The target is a transglycosylase from Lactobacillaceae, or possibly one domain of it, and the binder is an antibody Fv.

Target sequence: MSKFKIKIATLLLLFGFSFGTLTDVTANLMPETTTTAQASSKVSKSQAKKIAEINKNLSKKQKAAKKWIAKRESGYNYSARNGRCYGRYQLLKSYLHGDYSPANQERVANNYVSGRYGTWTKAKRFWQSHHWY

Starting Fv: VH: DVQLQESGPSLVKPSQTLSLTCSVTGDINKNFVVSWIRKFPGNRLEYMGYVRHNGRKYYNPSLKSRISITRDTSKNQYYLDLNSVTTEDTATYYCANSAGDYWGQGTLVTVSA VL: DIVLTQSPATLSVTPGNSVSLSCRASQSIDDDLHWYQQKSHESPRLLIKYANELASGIPSRFSGSGSGTDFTLSINSVETEDFGMYFCQQIYSQLRTFGGGTKLEIK

Folding the sequences together gives this model.
């Protein structure tokens, strides 16, 4: 595991995903949405090409698990906001280091999952039982 | 090392709101998610829903018009409100973490005139 | 809703014998099935995760198998403390559902 991957995993473990003390108003966000086309339509051709390259070594099963988590976390929305969490995978904004682009979100999400769970199917498994990842 | 405990009234009249509190103690991480489950007479279990730390919620569709699950992060307390109850809501109510390895002791709530 | 059908409804066994409890799903749920035990006047206790993973602190006489639609909880050499209710739960869908339970009782 690269030093960068270890750093990301350590940060996620130390701070976790849930230091936000959001009000009940934000609690009305449903974990599941039906508007998948909206999220897909916001990605430029340049970003789509970068995303394909970033995900090229994920098997079909791993891509499916990644998409499964994206649906639960944001409804596939690269611009989703929720407290300190941002984007399609609802990672802490700080993990994105100021680059909020879809491609960077895909890259950082892969690194987060690799460092914490090893694979996206294991991350999905964790989410199913815990309702977070 | 983690303990959950339900509290609230044991008797509620029809048409009123059933309100329960789940108090969580012990070394929990900030991602701890509480679910509510109830067990009817006759041993039928029903998953009611959950609230995440970031405020996102899930409600069983059969209850969605009547249920509210909320939390107070400063007190590590989680709340269940079920509106407009009938005798069919008589059950033992449990809070549990989503993974299911920690459960409260359960509290029997009877809905009766 | 994903329906879980448990059979038999009641299973009588002499301590020391082995038993198998069945849970069948109305659709494929991969291996996304948990098993719980609930004794009289107690809360549910997680036994098996994901069809075949033994939960922490659970004796090795408990085991689980199956995938798709057909699942089995096995108890090797039943002990007197094992009598009570057993429930399966699926976590495949966001709406989790439980089976109707199997009562394990002394023969």
């Amino acid at each position: 595991m690269s030093k960068f991957k270890i750093k990301i995993a350590t940060l996620l473990l130390l701070f976790g995903f849930s230091f936000g003390t959001l009000t009940d108003v934000t609690a009305n966000l449903m974990p599941e949405t039906t508007t998948t086309a909206q999220a897909s339509s916001k990605v430029s051709k340049s970003q789509a090409k970068k995303i394909a390259e970033i995900n090229k070594n994920l098997s079909k099963k791993q891509k499916a698990a990644k998409k499964w988590i994206a649906k639960r976390e944001s409804g596939y929305n690269y611009s989703a906001r929720n407290g300190r969490c941002y984007g399609r995978y609802q990672l802490l904004k700080s993990y994105l280091h100021g680059d909020y682009s879809p491609a960077n979100q895909e890259r950082v999400a892969n690194n987060y999952v690799s460092g914490r769970y090893g694979t996206w199917t294991k991350a999905k498994r964790f989410w199913q039982s815990h309702h977070w990842y | 090392d983690v303990q959950l405990q339900e509290s609230g009234p044991s008797l509620v009249k029809p048409s009123q709101t059933l309100s329960l509190t789940c108090s969580v103690t012990g070394d929990i991480n900030k991602n701890f998610v509480v679910s509510w489950i109830r067990k009817f007479p006759g041993n039928r279990l029903e998953y009611m829903g959950y609230v995440r730390h970031n405020g996102r919620k899930y409600y069983n569709p059969s209850l969605k018009s009547r249920i509210s699950i909320t939390r107070d992060t400063s007190k590590n307390q989680y709340y269940l409100d079920l509106n407009s109850v009938t005798t069919e809501d008589t059950a033992t109510y449990y809070c549990a973490n989503s993974a299911g390895d920690y459960w409260g002791q359960g509290t029997l709530v009877t809905v009766s005139a | 809703d994903i329906v879980l059908t448990q059979s038999p409804a009641t299973l009588s066994v002499t301590p020391g014998n082995s038993v198998s409890l069945s849970c069948r799903a109305s659709q494929s749920i991969d291996d996304d099935l948990h098993w719980y035990q609930q004794k009289s006047h107690e809360s549910p206790r997680l036994l098996i995760k994901y069809a075949n993973e033994l939960a922490s602190g659970i004796p090795s006489r408990f085991s689980g198998s199956g995938s798709g639609t057909d699942f089995t909880l096995s108890i090797n050499s039943v002990e007197t403390e094992d009598f009570g209710m057993y429930f399966c739960q699926q976590i495949y869908s966001q709406l989790r559902t439980f089976g109707g339970g199997t009562k394990l009782e002394i023969k």

The site centres on the target's C-terminal end, where a helix bearing Arg125, Gln128, Ser129 and His130 runs into a loop bearing His131 and Trp132. Target Arg72, Glu73 and Asn82 lie alongside. In the starting design, the light chain mainly meets the helix, while the heavy chain gathers around the loop. Every structure and binding outcome here comes from computation, with nothing measured. Residues are numbered sequentially along each chain, without an antibody numbering scheme. Each step is made from and compared with the incumbent, the best design so far.

Step 1 combines heavy-chain S35F, G55Y and S98G, and predicted affinity falls sharply. In the incumbent, Ser98 of CDR-H3 rests against target His130 and His131 and hydrogen-bonds to the latter. Ser35 only grazes target His131, and Gly55 has no steady partner. The variant has no reliable pose. Removing the Ser98 hydroxyl is a plausible cause, but so is adding either aromatic ring.

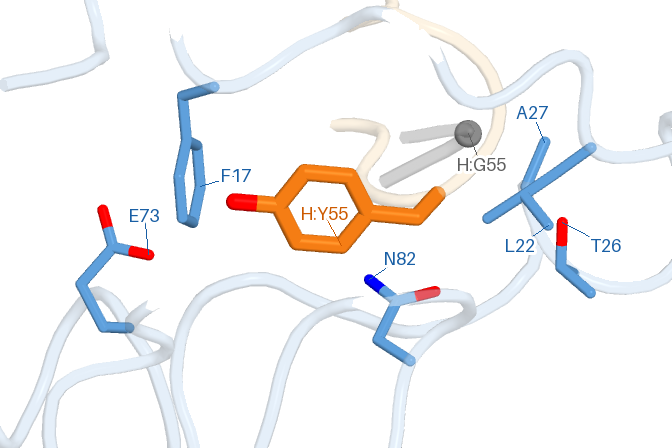
Heavy-chain G55Y on the incumbent's pose, with the old residue gray, the new one orange and target residues, including Leu22, Glu73 and Asn82, blue. Throughout, dashed lines are the polar contacts of just the one model drawn; some don't hold up in repeat predictions, and the text doesn't count them.

Step 2 pairs heavy-chain S98N with light-chain E53S, for a large predicted loss. Asparagine puts a longer amide where serine meets the target histidines, and the light-chain substitution removes a CDR-L2 carboxylate that pairs with target Arg125. The variant cannot be placed with confidence, so its contacts are unknown. The starting design remains the incumbent.

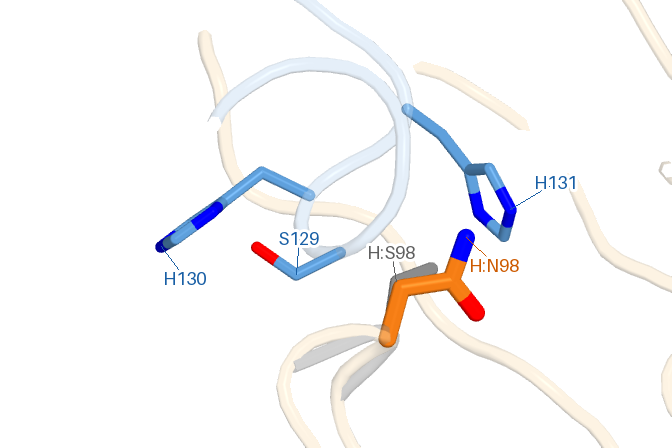
Heavy-chain S98N on the incumbent's pose, beside target Ser129, His130 and His131.

Step 3 makes heavy-chain H53F and N54D in CDR-H2, and predicted affinity increases. His53 has no lasting contact, whereas Phe53 lies against target Trp132 in a shifted pose. Asp54 keeps the packing of Asn54 against target Asn82 and adds a hydrogen bond to it. A nonpolar ring suits an indole, and a carboxylate readily accepts a hydrogen bond from an amide, so either substitution may contribute. Both are carried forward.

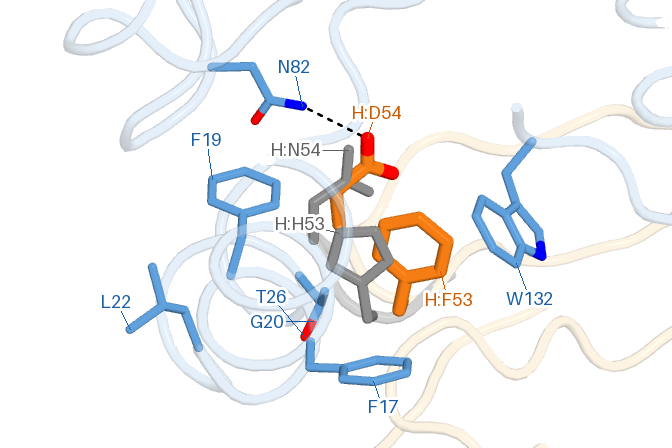
Heavy-chain H53F and N54D among target residues including Asn82 and Trp132.

Step 4 tries heavy-chain D54I with light-chain Y50L, and predicted affinity decreases. Ile54 loses the hydrogen bond to target Asn82 and hardly reaches it. Leu50 still lies against target Arg125 but lacks tyrosine's hydrogen bond to its backbone. As the pose moves, heavy-chain Phe53 leaves target Trp132, and heavy-chain Arg56 loses a salt bridge to target Glu73. New contacts, including a salt bridge from light-chain Asp32 to target Arg125, apparently do not compensate.

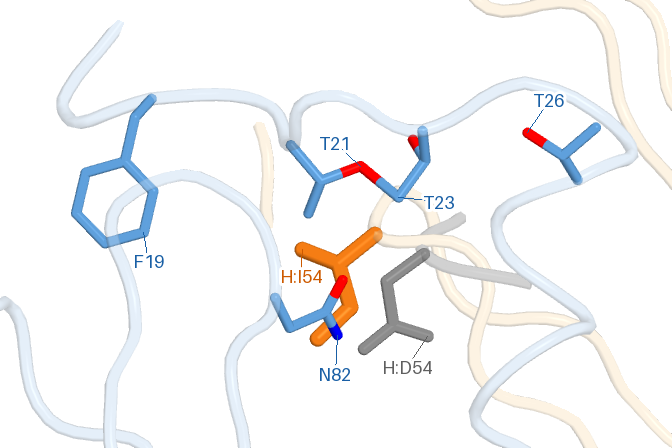
Heavy-chain D54I near target Phe19, Thr21, Thr23, Thr26 and Asn82.

Step 5 introduces heavy-chain S98R with light-chain D31L and D32L. The predicted loss is large, and no dependable pose emerges. In the incumbent's CDR-L1, Asp31 forms a salt bridge with target Arg125 and Asp32 hydrogen-bonds to target Gln128. A leucine side chain can do neither, and arginine may also be too long for serine's place beside the target histidines.

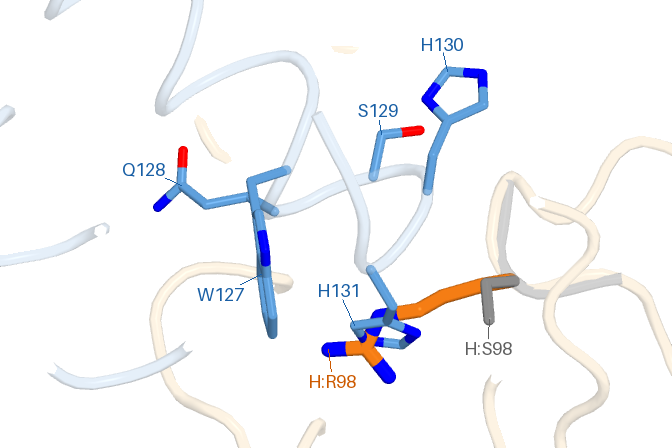
Heavy-chain S98R on the incumbent's pose, with target Trp127 through His131.

Step 6 joins heavy-chain S98H to light-chain I91Y, and predicted affinity falls steeply. The original residues cover adjoining parts of the target, with Ile91 of CDR-L3 against Gln128 and Ser129, and Ser98 against His130 and His131. Two rings may overcrowd this stretch, although the variant's pose is too uncertain to show it.

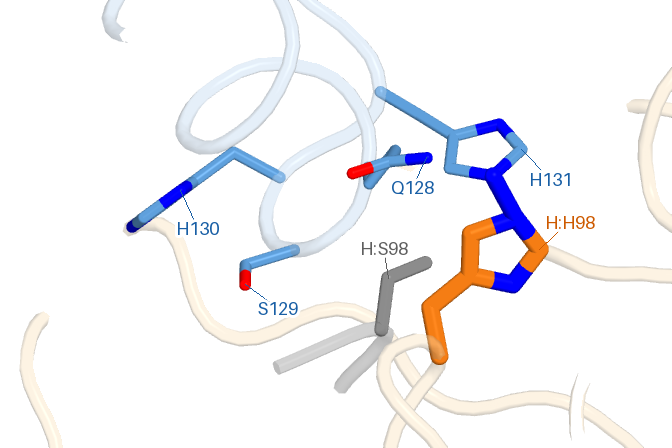
Heavy-chain S98H with target Gln128, Ser129, His130 and His131.

Step 7 makes light-chain Y92E and S93D in CDR-L3, giving a predicted gain. Tyr92 only brushes target Gln128, but Glu92 forms a salt bridge with target Lys124 and hydrogen-bonds through its backbone to target Trp68 and Arg72. Asp93 just reaches target Arg72, where Ser93 has no steady contact. The pose shifts, and light-chain Asp32 also pairs with target Lys124. Heavy-chain Ser98 and Ala99 now pack against target Ser129, which loses contacts with the light chain. Added negative charge plausibly suits this basic patch, though neither substitution is tested alone. This variant becomes the incumbent.

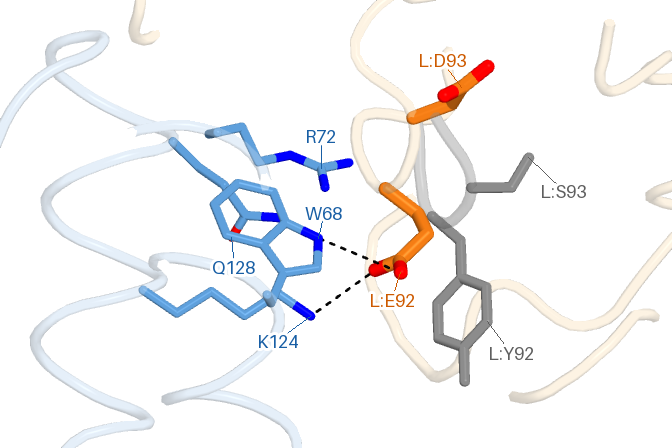
Light-chain Y92E and S93D with target Trp68, Arg72, Lys124 and Gln128.

Step 8 combines heavy-chain S35F and F53A, and predicted affinity falls. Ala53 loses the contact that the phenyl ring makes with target Trp132, while Phe35, like serine, only skims target His131. The missing aromatic packing is therefore the likelier explanation. Phe35 is compatible with a defined pose here, which suggests that it is not the sole cause of the result in step 1.

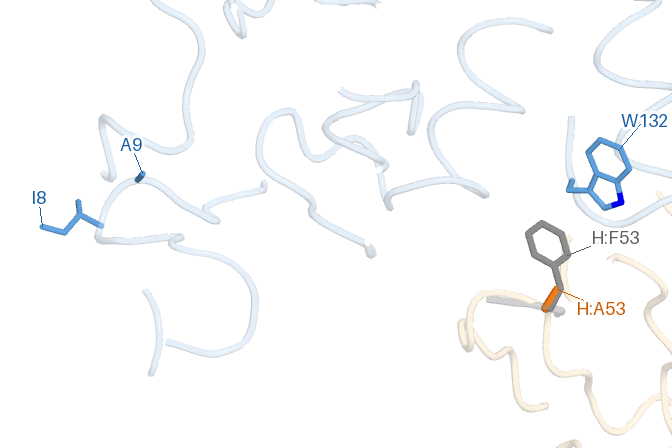
Heavy-chain F53A with target Ile8, Ala9 and Trp132.

Step 9 tests heavy-chain D54R and S98R, and the result is a large predicted loss. Asp54 by now makes only a marginal contact with target Asn82. Ser98 sits against target Ser129, His130 and His131, hydrogen-bonding to the His130 backbone and to His131. Arginine thus has more to disrupt at position 98, but without a trustworthy pose this remains an inference.

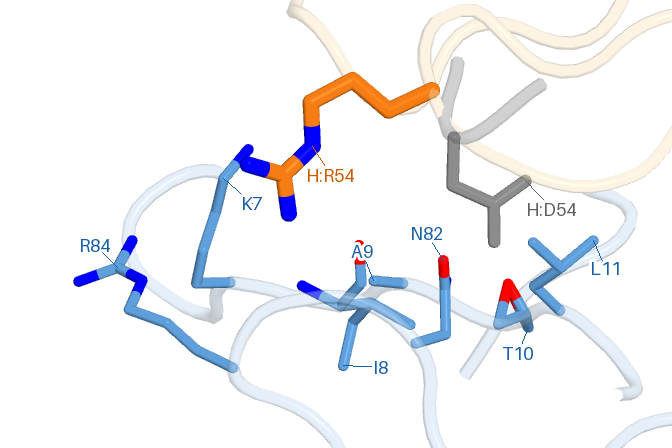
Heavy-chain D54R on the incumbent's pose, near target Lys7 through Leu11, Asn82 and Arg84.

Step 10 brings in heavy-chain N31K, F32Y and D101T, and predicted affinity rises. In CDR-H1, Lys31 packs against target Trp132 and hydrogen-bonds to it through the binder backbone, just as Asn31 does. Positions 32 and 101 have no steady target contact before or after. The pose shifts, but the contacts do not explain the gain. All three substitutions pass into the incumbent.

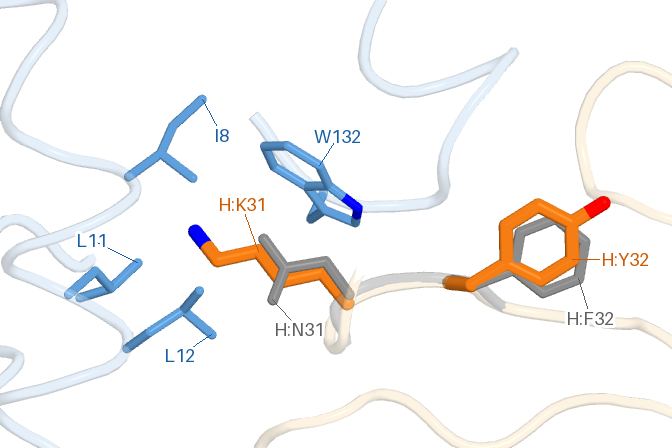
Heavy-chain N31K and F32Y near target Ile8, Leu11, Leu12 and Trp132, with the earlier binder overlaid on the new pose.

Step 11 combines heavy-chain Y50L with light-chain E92S and R96P. Predicted affinity decreases greatly. Leu50 preserves packing against target His131, and Ser92 preserves the backbone hydrogen bonds, but glutamate's salt bridge to target Lys124 and its side-chain bond to target Trp68 disappear. Pro96 makes neither of arginine's hydrogen bonds, to target His131 and the Gln128 backbone. These polar losses probably outweigh a new bond from heavy-chain Tyr58 to the target Arg72 backbone.

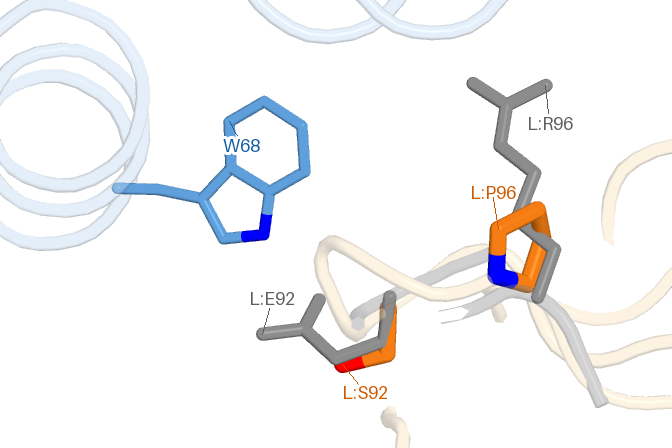
Light-chain E92S and R96P with target Trp68, the earlier binder overlaid on the new pose.

Step 12 makes heavy-chain F53I and S98D, for a steep predicted loss. Ile53 contacts target Leu14 instead of Trp132. Asp98 still packs against and hydrogen-bonds to target His131, but no longer lies against Ser129 or His130. In the altered pose, heavy-chain Lys31 lets go of target Trp132, and heavy-chain Ala99 loses its backbone bond to target Ser129. Holding His131, even with an added hydrogen bond from heavy-chain Tyr50, seems insufficient when its neighbours are released.

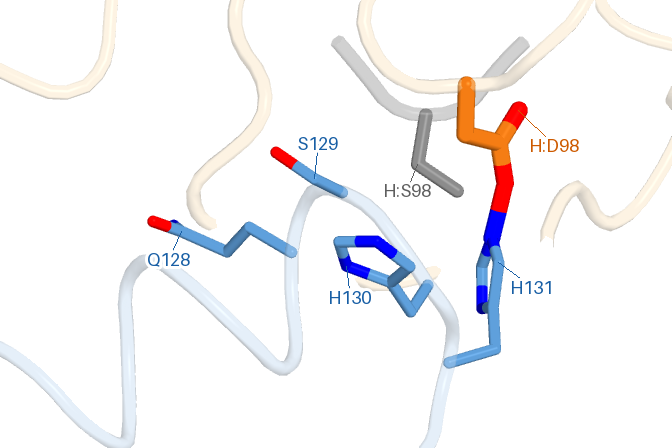
Heavy-chain S98D beside target Gln128 through His131.

Step 13 pairs heavy-chain K30S and A99S, and predicted affinity is essentially unchanged. Position 30 has no stable target contact in either form. Despite a shift in pose, Ser99 repeats alanine's packing and backbone-to-backbone hydrogen bond with target Ser129, as might be expected for a small substitution at a main-chain contact. The incumbent stays.

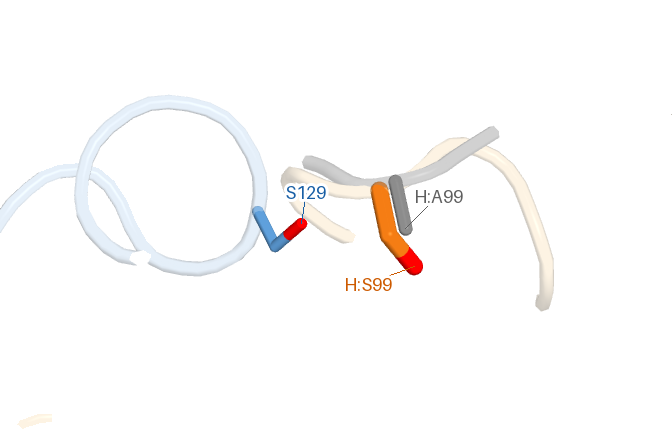
Heavy-chain A99S beside target Ser129.

Step 14 tries heavy-chain R56Y and S98T, and predicted affinity falls far below the incumbent's. Arg56 holds target Glu73 by a salt bridge and a hydrogen bond to its backbone, whereas Tyr56 rests on target Leu22. Thr98 keeps serine's contacts, which points toward the lost charge pair as a cause. However, heavy-chain Arg52 also stops packing against target Trp132, and light-chain Arg96 loses its bond to target His131, so an indirect effect of threonine's extra methyl group remains possible.

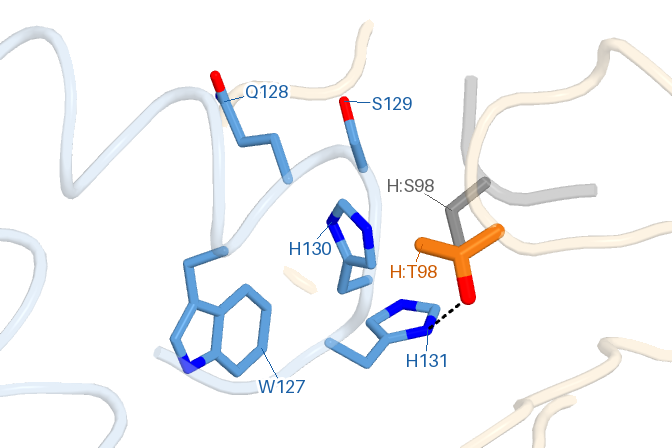
Heavy-chain S98T with target Trp127 through His131.

Step 15 combines heavy-chain K30S and G55A, with no clear change in predicted affinity. Ser30 again finds no partner, and Ala55 gives up only glycine's faint contact with target Leu22. Elsewhere, heavy-chain Asp54 gains packing against target Asn82 and light-chain Gln94 against target Arg72, while heavy-chain Arg52 loses it against target Trp132. These changes may cancel out, and neither substitution is kept.

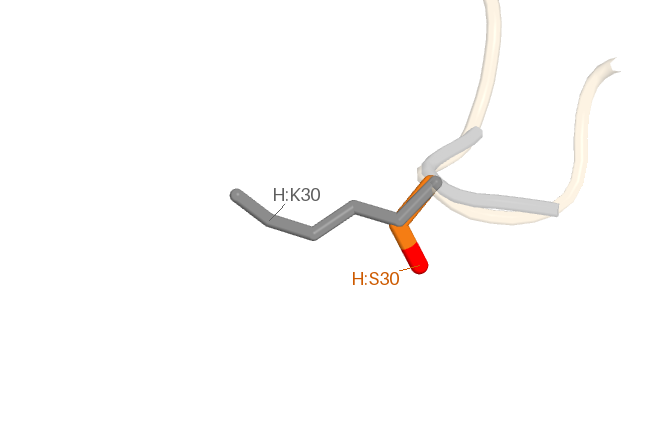
Heavy-chain K30S, with the earlier binder overlaid on the new pose and no target residue near enough to draw.

Step 16 makes heavy-chain R52G, F53W and R56W, and predicted affinity decreases sharply. In the incumbent, both arginines form salt bridges with target Glu73. Arg52 also hydrogen-bonds to the target His131 backbone and joins Phe53 against target Trp132. The variant settles into no convincing pose. Removing both positive charges is a likely cause, though the two bulky indoles may contribute.

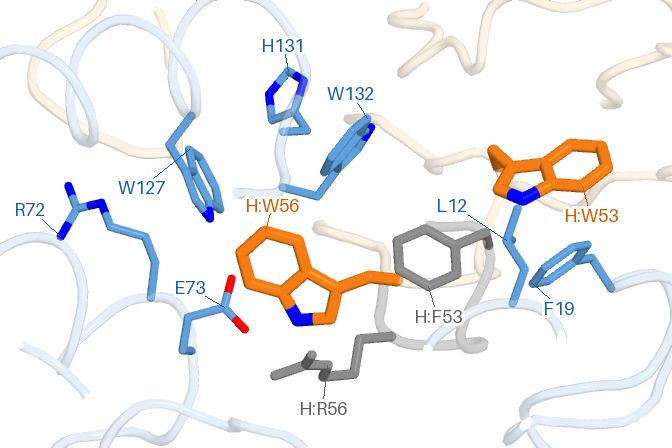
Heavy-chain R56W and F53W on the incumbent's pose, among target residues including Arg72, Glu73, His131 and Trp132.

Step 17 pairs heavy-chain K30S with light-chain D32S, and predicted affinity holds about level. Position 30 still has no steady contact. Ser32 retains the hydrogen bond to target Gln128 but drops the salt bridge to Lys124, while light-chain Tyr50 gains packing against target Gln128 as the pose shifts. That salt bridge appears dispensable, perhaps because light-chain Glu92 also pairs with the lysine. The incumbent is retained.

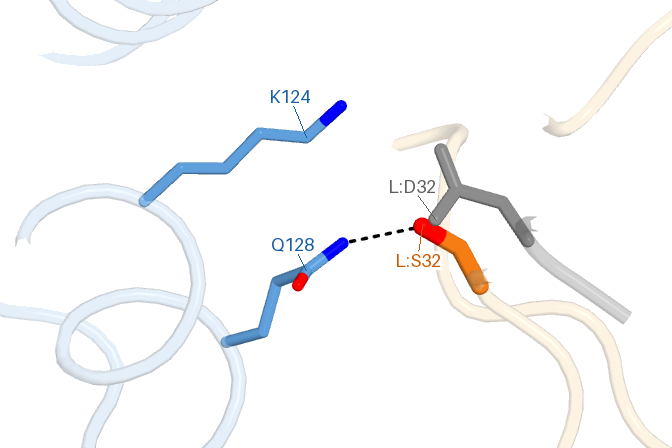
Light-chain D32S with target Lys124 and Gln128.

The best design overall is the one from step 10, a large predicted gain over the start, with a confidently modelled interface. It carries heavy-chain N31K, F32Y, H53F, N54D and D101T, and light-chain Y92E and S93D.

Final Fv: VH: DVQLQESGPSLVKPSQTLSLTCSVTGDINKKYVVSWIRKFPGNRLEYMGYVRFDGRKYYNPSLKSRISITRDTSKNQYYLDLNSVTTEDTATYYCANSAGTYWGQGTLVTVSA VL: DIVLTQSPATLSVTPGNSVSLSCRASQSIDDDLHWYQQKSHESPRLLIKYANELASGIPSRFSGSGSGTDFTLSINSVETEDFGMYFCQQIEDQLRTFGGGTKLEIK

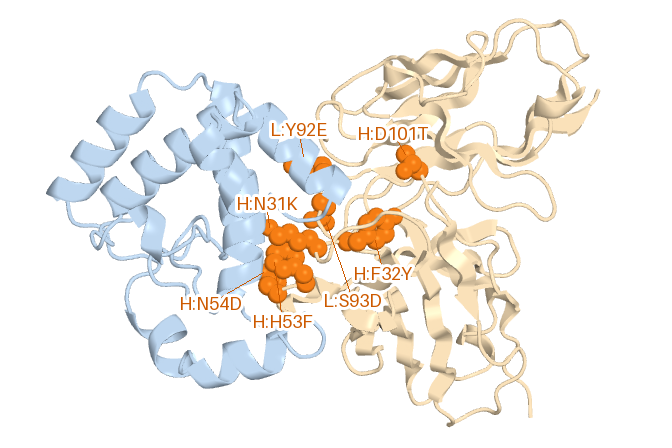
The whole final complex, with the target pale blue, the binder pale orange and side chains that differ from the start as orange spheres.

Against target Ser129 to His131, the predictions favor a small hydrogen-bonding serine at heavy-chain 98. Every replacement tried accompanies a large predicted loss, although none is made alone and threonine preserves the local contacts. Heavy-chain Val33 and Tyr50 add packing around target His131, and light-chain Arg96 adds a hydrogen bond. In CDR-H2, the predictions favor arginines at heavy-chain 52 and 56 facing target Glu73, and a phenyl ring at 53 against target Trp132, which heavy-chain 31 also holds.

On the light chain, they favor acidic and polar groups facing the basic target helix: Glu92 for target Lys124, and Asp31, Glu53 and Tyr50 for target Arg125. Serine is tolerated at light-chain 32 and at heavy-chain 30 and 99, as is alanine at heavy-chain 55. The changes to avoid, on these predictions, are replacing heavy-chain Ser98, removing the ring at heavy-chain 53, and trading the charged, hydrogen-bonding side chains of the interface for hydrophobic ones.